Interviewer: The binder, an antibody Fv, covers two helical stretches and an adjoining loop on a glutaredoxin family protein from Aquirhabdus.

The target sequence is: MTWILYATQGCHLCENATLLLQQLAMARFVDWYHQDIIDLAQEETERLGLFIPVLKIKHEEHHWPFSLVELIQWHQEQHQTAVQIPSEILKSTD

The starting design is: VH: QVQLQQSGPDVVRPGVSVKISCKGSGYDLTYAYFHWVKQSHAKSLEWIGVIYANTGLTKYNQKFKGKAAITVDKSSSTAYLELARLTSEDSAIYYCASLDVLSGEEYWGQGTSVTVSS VL: DIVLTQSPATLSVTPGDSVSLSCRASQTVNDKLHWYQQKSHESPRLLIKYVSMLQSGIPSRFSGSGSGTDFTLSINSVETEDFGMYFCQQGSGLTDTFGAGTKLELK

In silico complex, binder last:
Amino acid sequence: MTWILYATQGCHLCENATLLLQQLAMARFVDWYHQDIIDLAQEETERLGLFIPVLKIKHEEHHWPFSLVELIQWHQEQHQTAVQIPSEILKSTD
Amino acid sequence: QVQLQQSGPDVVRPGVSVKISCKGSGYDLTYAYFHWVKQSHAKSLEWIGVIYANTGLTKYNQKFKGKAAITVDKSSSTAYLELARLTSEDSAIYYCASLDVLSGEEYWGQGTSVTVSS
Amino acid sequence: DIVLTQSPATLSVTPGDSVSLSCRASQTVNDKLHWYQQKSHESPRLLIKYVSMLQSGIPSRFSGSGSGTDFTLSINSVETEDFGMYFCQQGSGLTDTFGAGTKLELK
Repeated sequence: MTWILYATQGCHLCENATLLLQQLAMARFVDWYHQDIIDLAQEETERLGLFIPVLKIKHEEHHWPFSLVELIQWHQEQHQTAVQIPSEILKSTD
Repeated sequence: QVQLQQSGPDVVRPGVSVKISCKGSGYDLTYAYFHWVKQSHAKSLEWIGVIYANTGLTKYNQKFKGKAAITVDKSSSTAYLELARLTSEDSAIYYCASLDVLSGEEYWGQGTSVTVSS
Repeated sequence: DIVLTQSPATLSVTPGDSVSLSCRASQTVNDKLHWYQQKSHESPRLLIKYVSMLQSGIPSRFSGSGSGTDFTLSINSVETEDFGMYFCQQGSGLTDTFGAGTKLELK
């Protein structure tokens, strides 16, 4: 699952978010990329521009501030969700 | 004073397996990720895989799926690499490396030589 | 897989020389390009991550540059302790890859 950091050039807080993601990505579990909001449709640029940096994980948007501990926790939750098949189904196949 | 101490060299026959250990000391394992890297003939390095010590979650290089198994024992602060059905192509030095994600510090073990000989 | 081609394979220099080591990727690595040093009989050591971020404890004579597919490790005024192998590594895909390395040796 690839994470998206919505950001733009000249955004100081976006630089802070980038450093955290780079540090986590050295663990090789998280893949992520920058999405410059200026390259989006104008409605999305305007919407996200109020909140950048914004980290999108699957269907959820997380607004700054967020910490490296939170990033690790979100990574763990993402993997737990991907492995968790409804318990009724797992019990029948056990 | 972080140290990663790997098990000693192994000389083995083809077809058997070997298990290499990597014991960490001097740091908190809560957010530690252990990597394994192969170096054959002092040539290019190959990443084998990673384990998150806290949960045991693993990720492997596709090339090593079915060849390598990575585990961790949190109580002893020790990561393990098991290599199965060894061939001469598996002869190499195997390194463990630990990334502490919170500090960003990366530590390397001294390497473990594996020699597969008939 | 992304192939990293390092050149030259061997670089023979005298201490005090300034040198550049090249790493070329077969496709963009989105600046997820790192440099390692390995001295004789030692484990690899991370020098630079994300193209240009010098790691703690690494001398300032080391620097990194480049983008996209072309990357350079520069050593300003080589010291005798710098001789050894230098590897680039990329992490932009599902599988990390390393270059074959450049050997930095005494002329």

What does that surface offer?

Designer: Nonpolar side chains at Met26, Ala27, Phe29 and Ile72, with polar Gln23 and charged Arg28 among them. Numbering runs sequentially along each chain. All structures and binding outcomes here are computer predictions, not measurements.

Interviewer: The starting design is our reference until something beats it. What does heavy-chain L99R do?

Designer: Predicted binding is sharply reduced. Leu99, in CDR-H3, rests against the target's Met26 and Ala27, while the arginine variant has no reliable placement. That nonpolar patch probably accommodates a charge poorly.

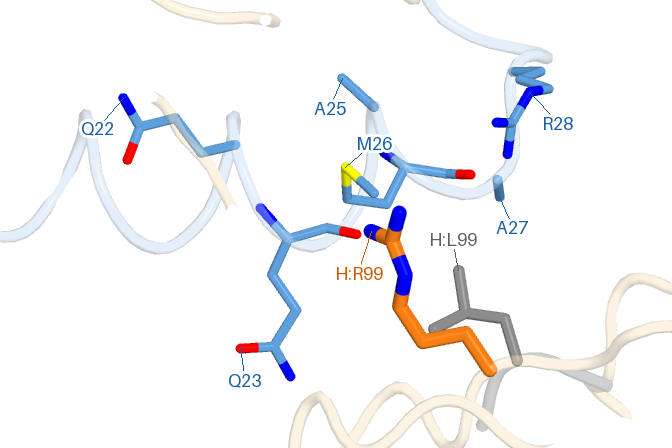
Heavy-chain L99R (old side chain gray, new orange) is overlaid on the earlier pose near the target's Met26 and Ala27 (blue). Dashes in these pictures mark polar contacts in a single prediction; only those that persist from model to model count as bonds in the text.

Interviewer: And heavy-chain G104T?

Designer: It is a far poorer predicted binder. Gly104 only grazes the target's Gln23, and the variant cannot be docked with confidence. Contacts explain little; perhaps CDR-H3 needs glycine's flexibility.

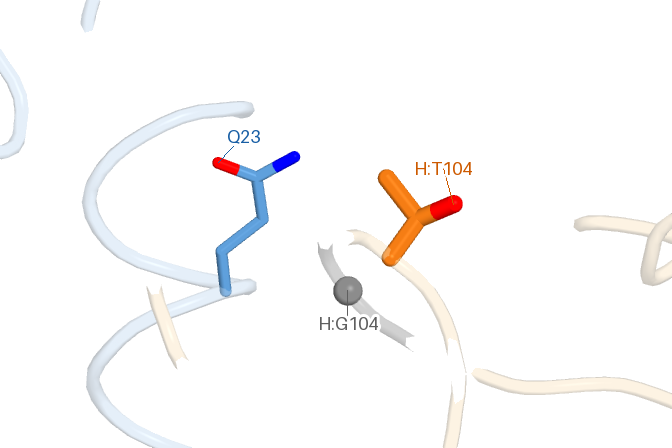
Heavy-chain G104T is shown beside the target's Gln23.

Interviewer: What about heavy-chain V101N?

Designer: It is expected to reduce affinity greatly. Val101 lies against the target's Leu24 and Ile72, and its backbone hydrogen-bonds to Gln23. Asparagine leaves the pose uncertain, plausibly because an amide suits those oily neighbors badly.

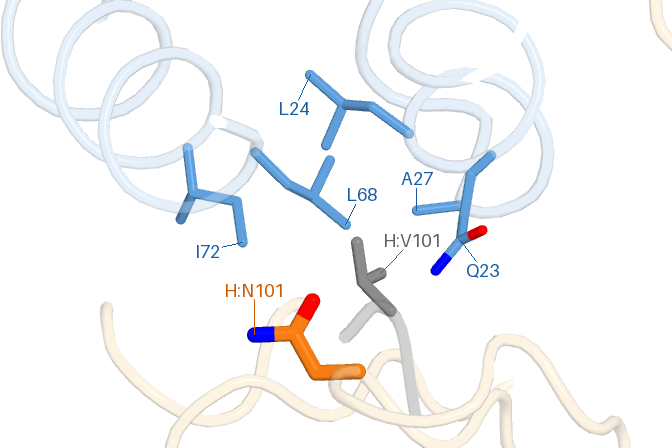
Heavy-chain V101N is overlaid on the earlier pose near the target's Gln23, Leu24 and Ile72.

Interviewer: Suppose heavy-chain Y33F comes with light-chain M53I?

Designer: The pair is predicted to diminish binding severely. Tyr33 covers the target's Ala27 and Phe29, while Met53 merely brushes Leu19 and Gln22. No dependable pose emerges, and either substitution could be responsible.

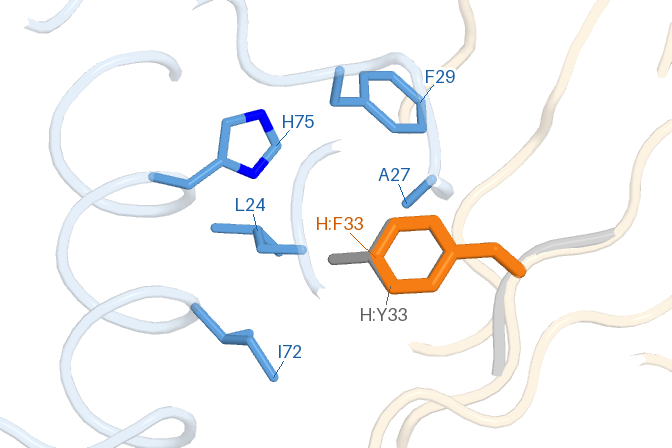
Heavy-chain Y33F is overlaid on the earlier pose near the target's Ala27 and Phe29.

Interviewer: How do heavy-chain L57E and L99F fare together?

Designer: Predicted binding is improved, and this becomes the reference. Glu57, in CDR-H2, keeps leucine's contacts with the target's Phe29 and His79 and adds a hydrogen bond to His79. Phe99 sets a broader nonpolar surface against Met26 and Ala27. Heavy-chain Asn54 also gains a hydrogen bond to Gln76. This step cannot apportion the credit.

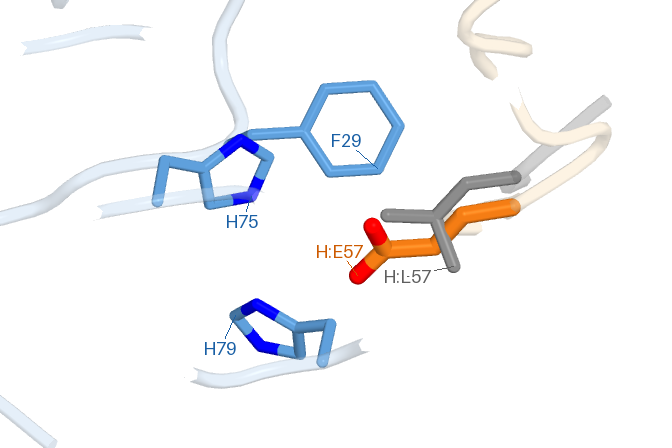
Heavy-chain L57E is shown with the target's Phe29, His75 and His79.

Interviewer: What follows from heavy-chain F99L with V101F?

Designer: A much poorer predicted binder, with no trustworthy pose. Leucine already served at 99 in the starting design, so I suspect Phe101 is too bulky for valine's place beside the target's Leu24 and Ile72.

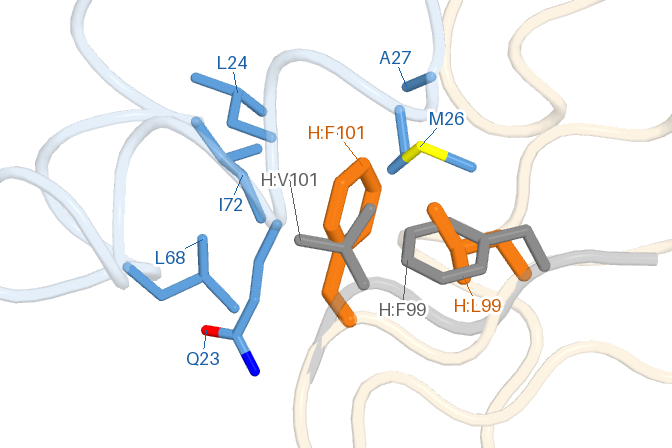
Heavy-chain V101F and F99L are shown with the target's Leu24, Met26, Ala27 and Ile72.

Interviewer: And heavy-chain Y52F with F99V?

Designer: Predicted binding is reduced. Phe52 still meets the target's Phe29 but loses tyrosine's hydrogen bond to Gln76. The smaller Val99 leaves Ala27 and hardly reaches Met26. Either loss could matter.

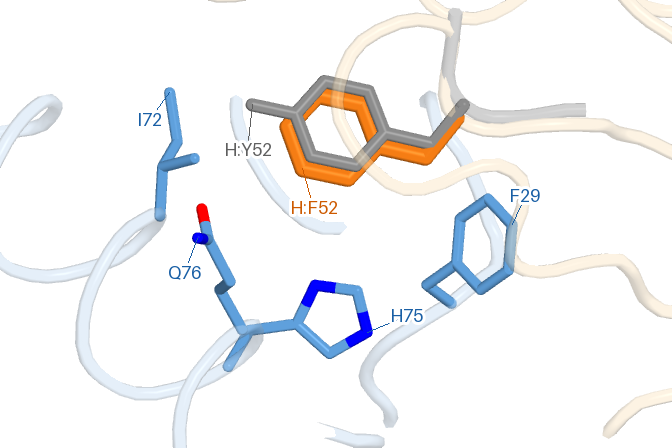
Heavy-chain Y52F is shown with the target's Phe29 and Gln76.

Interviewer: What of heavy-chain F99M with light-chain Y50H?

Designer: They are expected to reduce affinity drastically. Tyr50 hydrogen-bonds to the backbone of the target's Gln22 and, like Phe99, leans on Met26. The variant's pose is unresolved; changing two of Met26's partners at once may be too much.

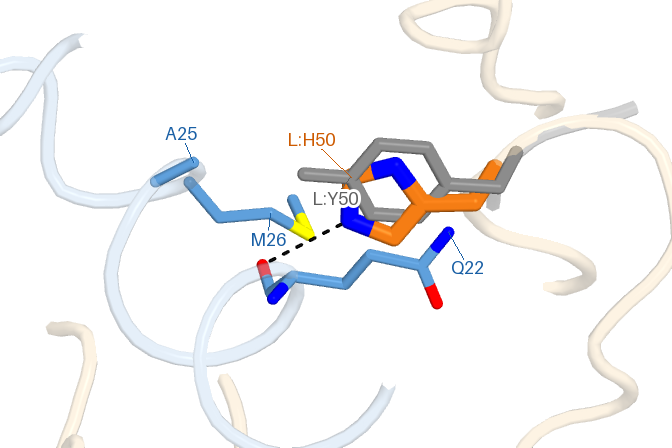
Light-chain Y50H is shown with the target's Gln22 and Met26.

Interviewer: Does heavy-chain N54H matter?

Designer: Predicted binding is essentially unchanged, so the reference stays. Histidine gives up asparagine's hydrogen bond to the target's Gln76 and only skims it, suggesting that bond is dispensable.

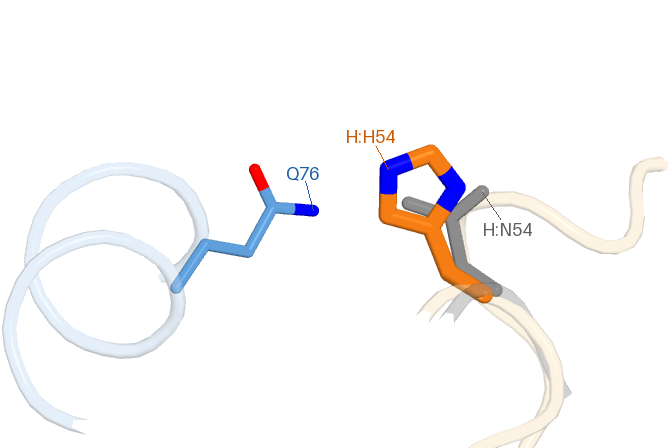
Heavy-chain N54H is shown near the target's Gln76, with the old binder overlaid on the new pose.

Interviewer: What about heavy-chain E57L with S103H?

Designer: Expected affinity stays about level, and neither is kept. Leu57 retains the target's Phe29 and His79 without the hydrogen bond, and His103, like serine, scarcely meets Gln23. This hints that Phe99 drove the earlier gain, though His103 clouds the comparison.

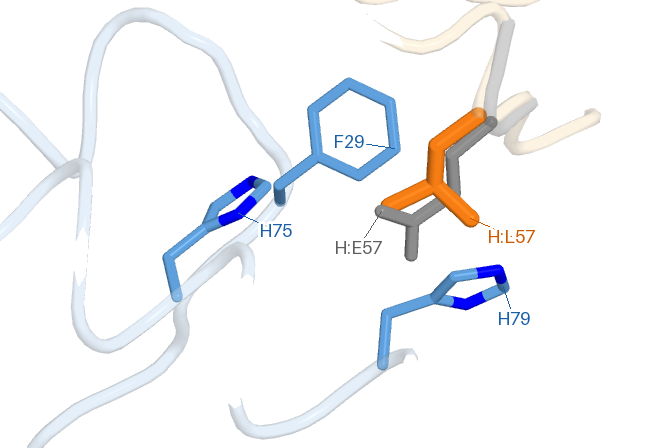
Heavy-chain E57L is shown with the target's Phe29 and His79.

Interviewer: And heavy-chain E57D alone?

Designer: Predicted binding is about the same, so Glu57 remains. The shorter aspartate touches the target's Phe29 and His79 but loses the hydrogen bond. Heavy-chain Tyr33 gains one to His75, which may compensate.

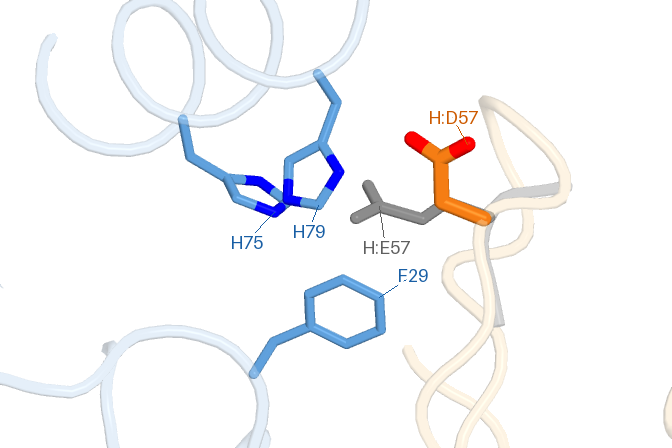
Heavy-chain E57D is shown with the target's Phe29, His75 and His79.

Interviewer: What happens with light-chain G91F?

Designer: It is predicted to boost binding and joins the reference. Gly91, in CDR-L3, makes no lasting contact, whereas phenylalanine reaches the target's Met26 and Arg28. The ring probably fills empty space, and aromatic faces suit both methionine and arginine.

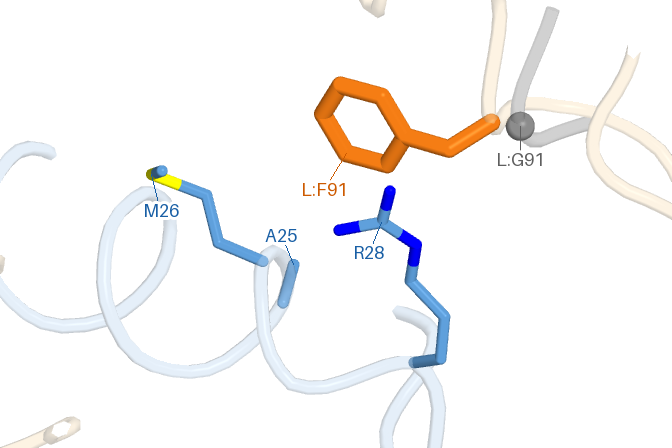
Light-chain G91F is shown with the target's Met26 and Arg28.

Interviewer: How about heavy-chain Y52D?

Designer: It is a better predicted binder and is carried forward. Tyr52 contacts the target's Phe29, Ile72 and Gln76; aspartate keeps only Phe29, while heavy-chain Val50 gains Arg28. The contacts don't clearly explain the improvement. Still, the Gln76 hydrogen bond looks unnecessary, which casts suspicion on Val99 in the earlier Y52F pair.

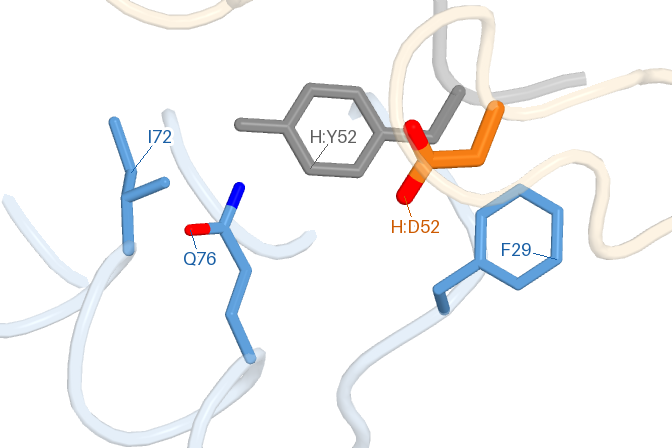
Heavy-chain Y52D is shown with the target's Phe29, Ile72 and Gln76.

Interviewer: And heavy-chain Y33K?

Designer: Predicted binding is reduced. Lysine touches the same target residues, Ala27 and Phe29, but a flexible, charged chain presumably covers them less well than a flat ring.

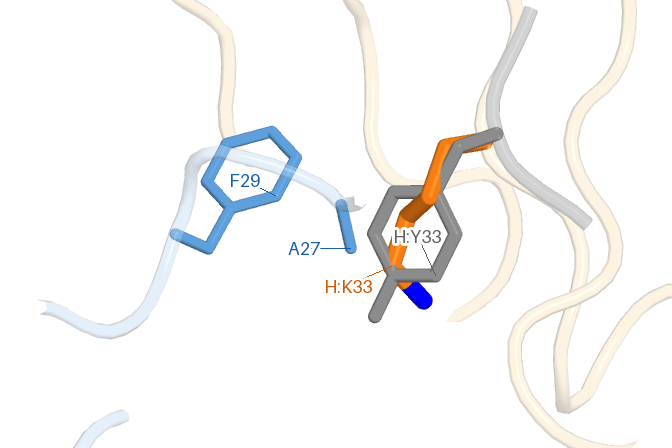
Heavy-chain Y33K is shown with the target's Ala27 and Phe29.

Interviewer: What does light-chain F91E do?

Designer: It is expected to reduce affinity steeply. Glutamate forms a salt bridge with the target's Arg28, but the pose shifts, and both this position and light-chain Lys49 lose Met26. Light-chain Asp96 already pairs with Arg28 in the reference, so a second acid may add little while displacing useful packing.

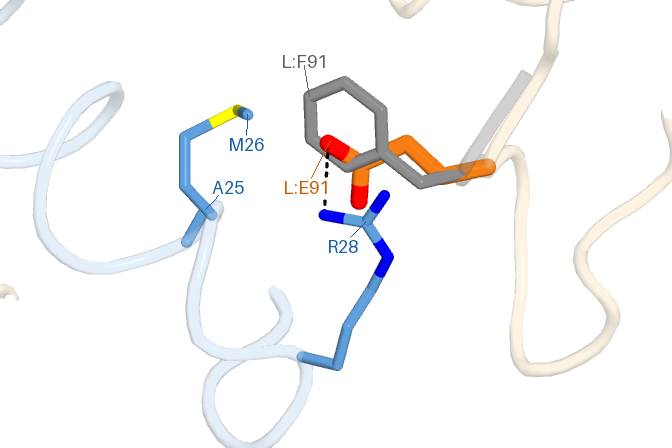
Light-chain F91E is shown near the target's Met26 and Arg28, with the old binder overlaid on the new pose.

Interviewer: Which design comes out best?

Designer: The one carrying heavy-chain Y52D, L57E and L99F with light-chain G91F. It is a far better predicted binder than the start, with a confidently modelled interface.

Its sequence is: VH: QVQLQQSGPDVVRPGVSVKISCKGSGYDLTYAYFHWVKQSHAKSLEWIGVIDANTGETKYNQKFKGKAAITVDKSSSTAYLELARLTSEDSAIYYCASFDVLSGEEYWGQGTSVTVSS VL: DIVLTQSPATLSVTPGDSVSLSCRASQTVNDKLHWYQQKSHESPRLLIKYVSMLQSGIPSRFSGSGSGTDFTLSINSVETEDFGMYFCQQFSGLTDTFGAGTKLELK

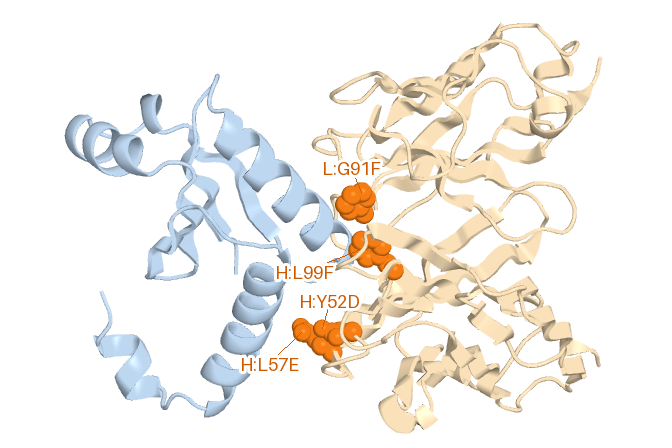
The final complex shows the target in pale blue, the binder in pale orange and the changed side chains as orange spheres.

Interviewer: So what does this target want?

Designer: The predictions favor nonpolar and aromatic cover across its Met26 to Phe29. Light-chain Phe91 and Tyr50 and heavy-chain Phe99 surround Met26, heavy-chain Tyr33 covers Ala27 and Phe29, and light-chain Asp96 pairs with Arg28. On the heavy chain, they favor compact, nonpolar Val101 against the target's Leu24 and Ile72, glycine at 104, and aspartate over tyrosine at 52. Positions 54 and 57 look tolerant, and hydrogen bonds to the target's Gln76 and His79 seem optional.

They disfavor charge at heavy-chain 33 and 99, a polar or probably a bulky side chain at 101, and trading the ring at light-chain 91 for a salt bridge.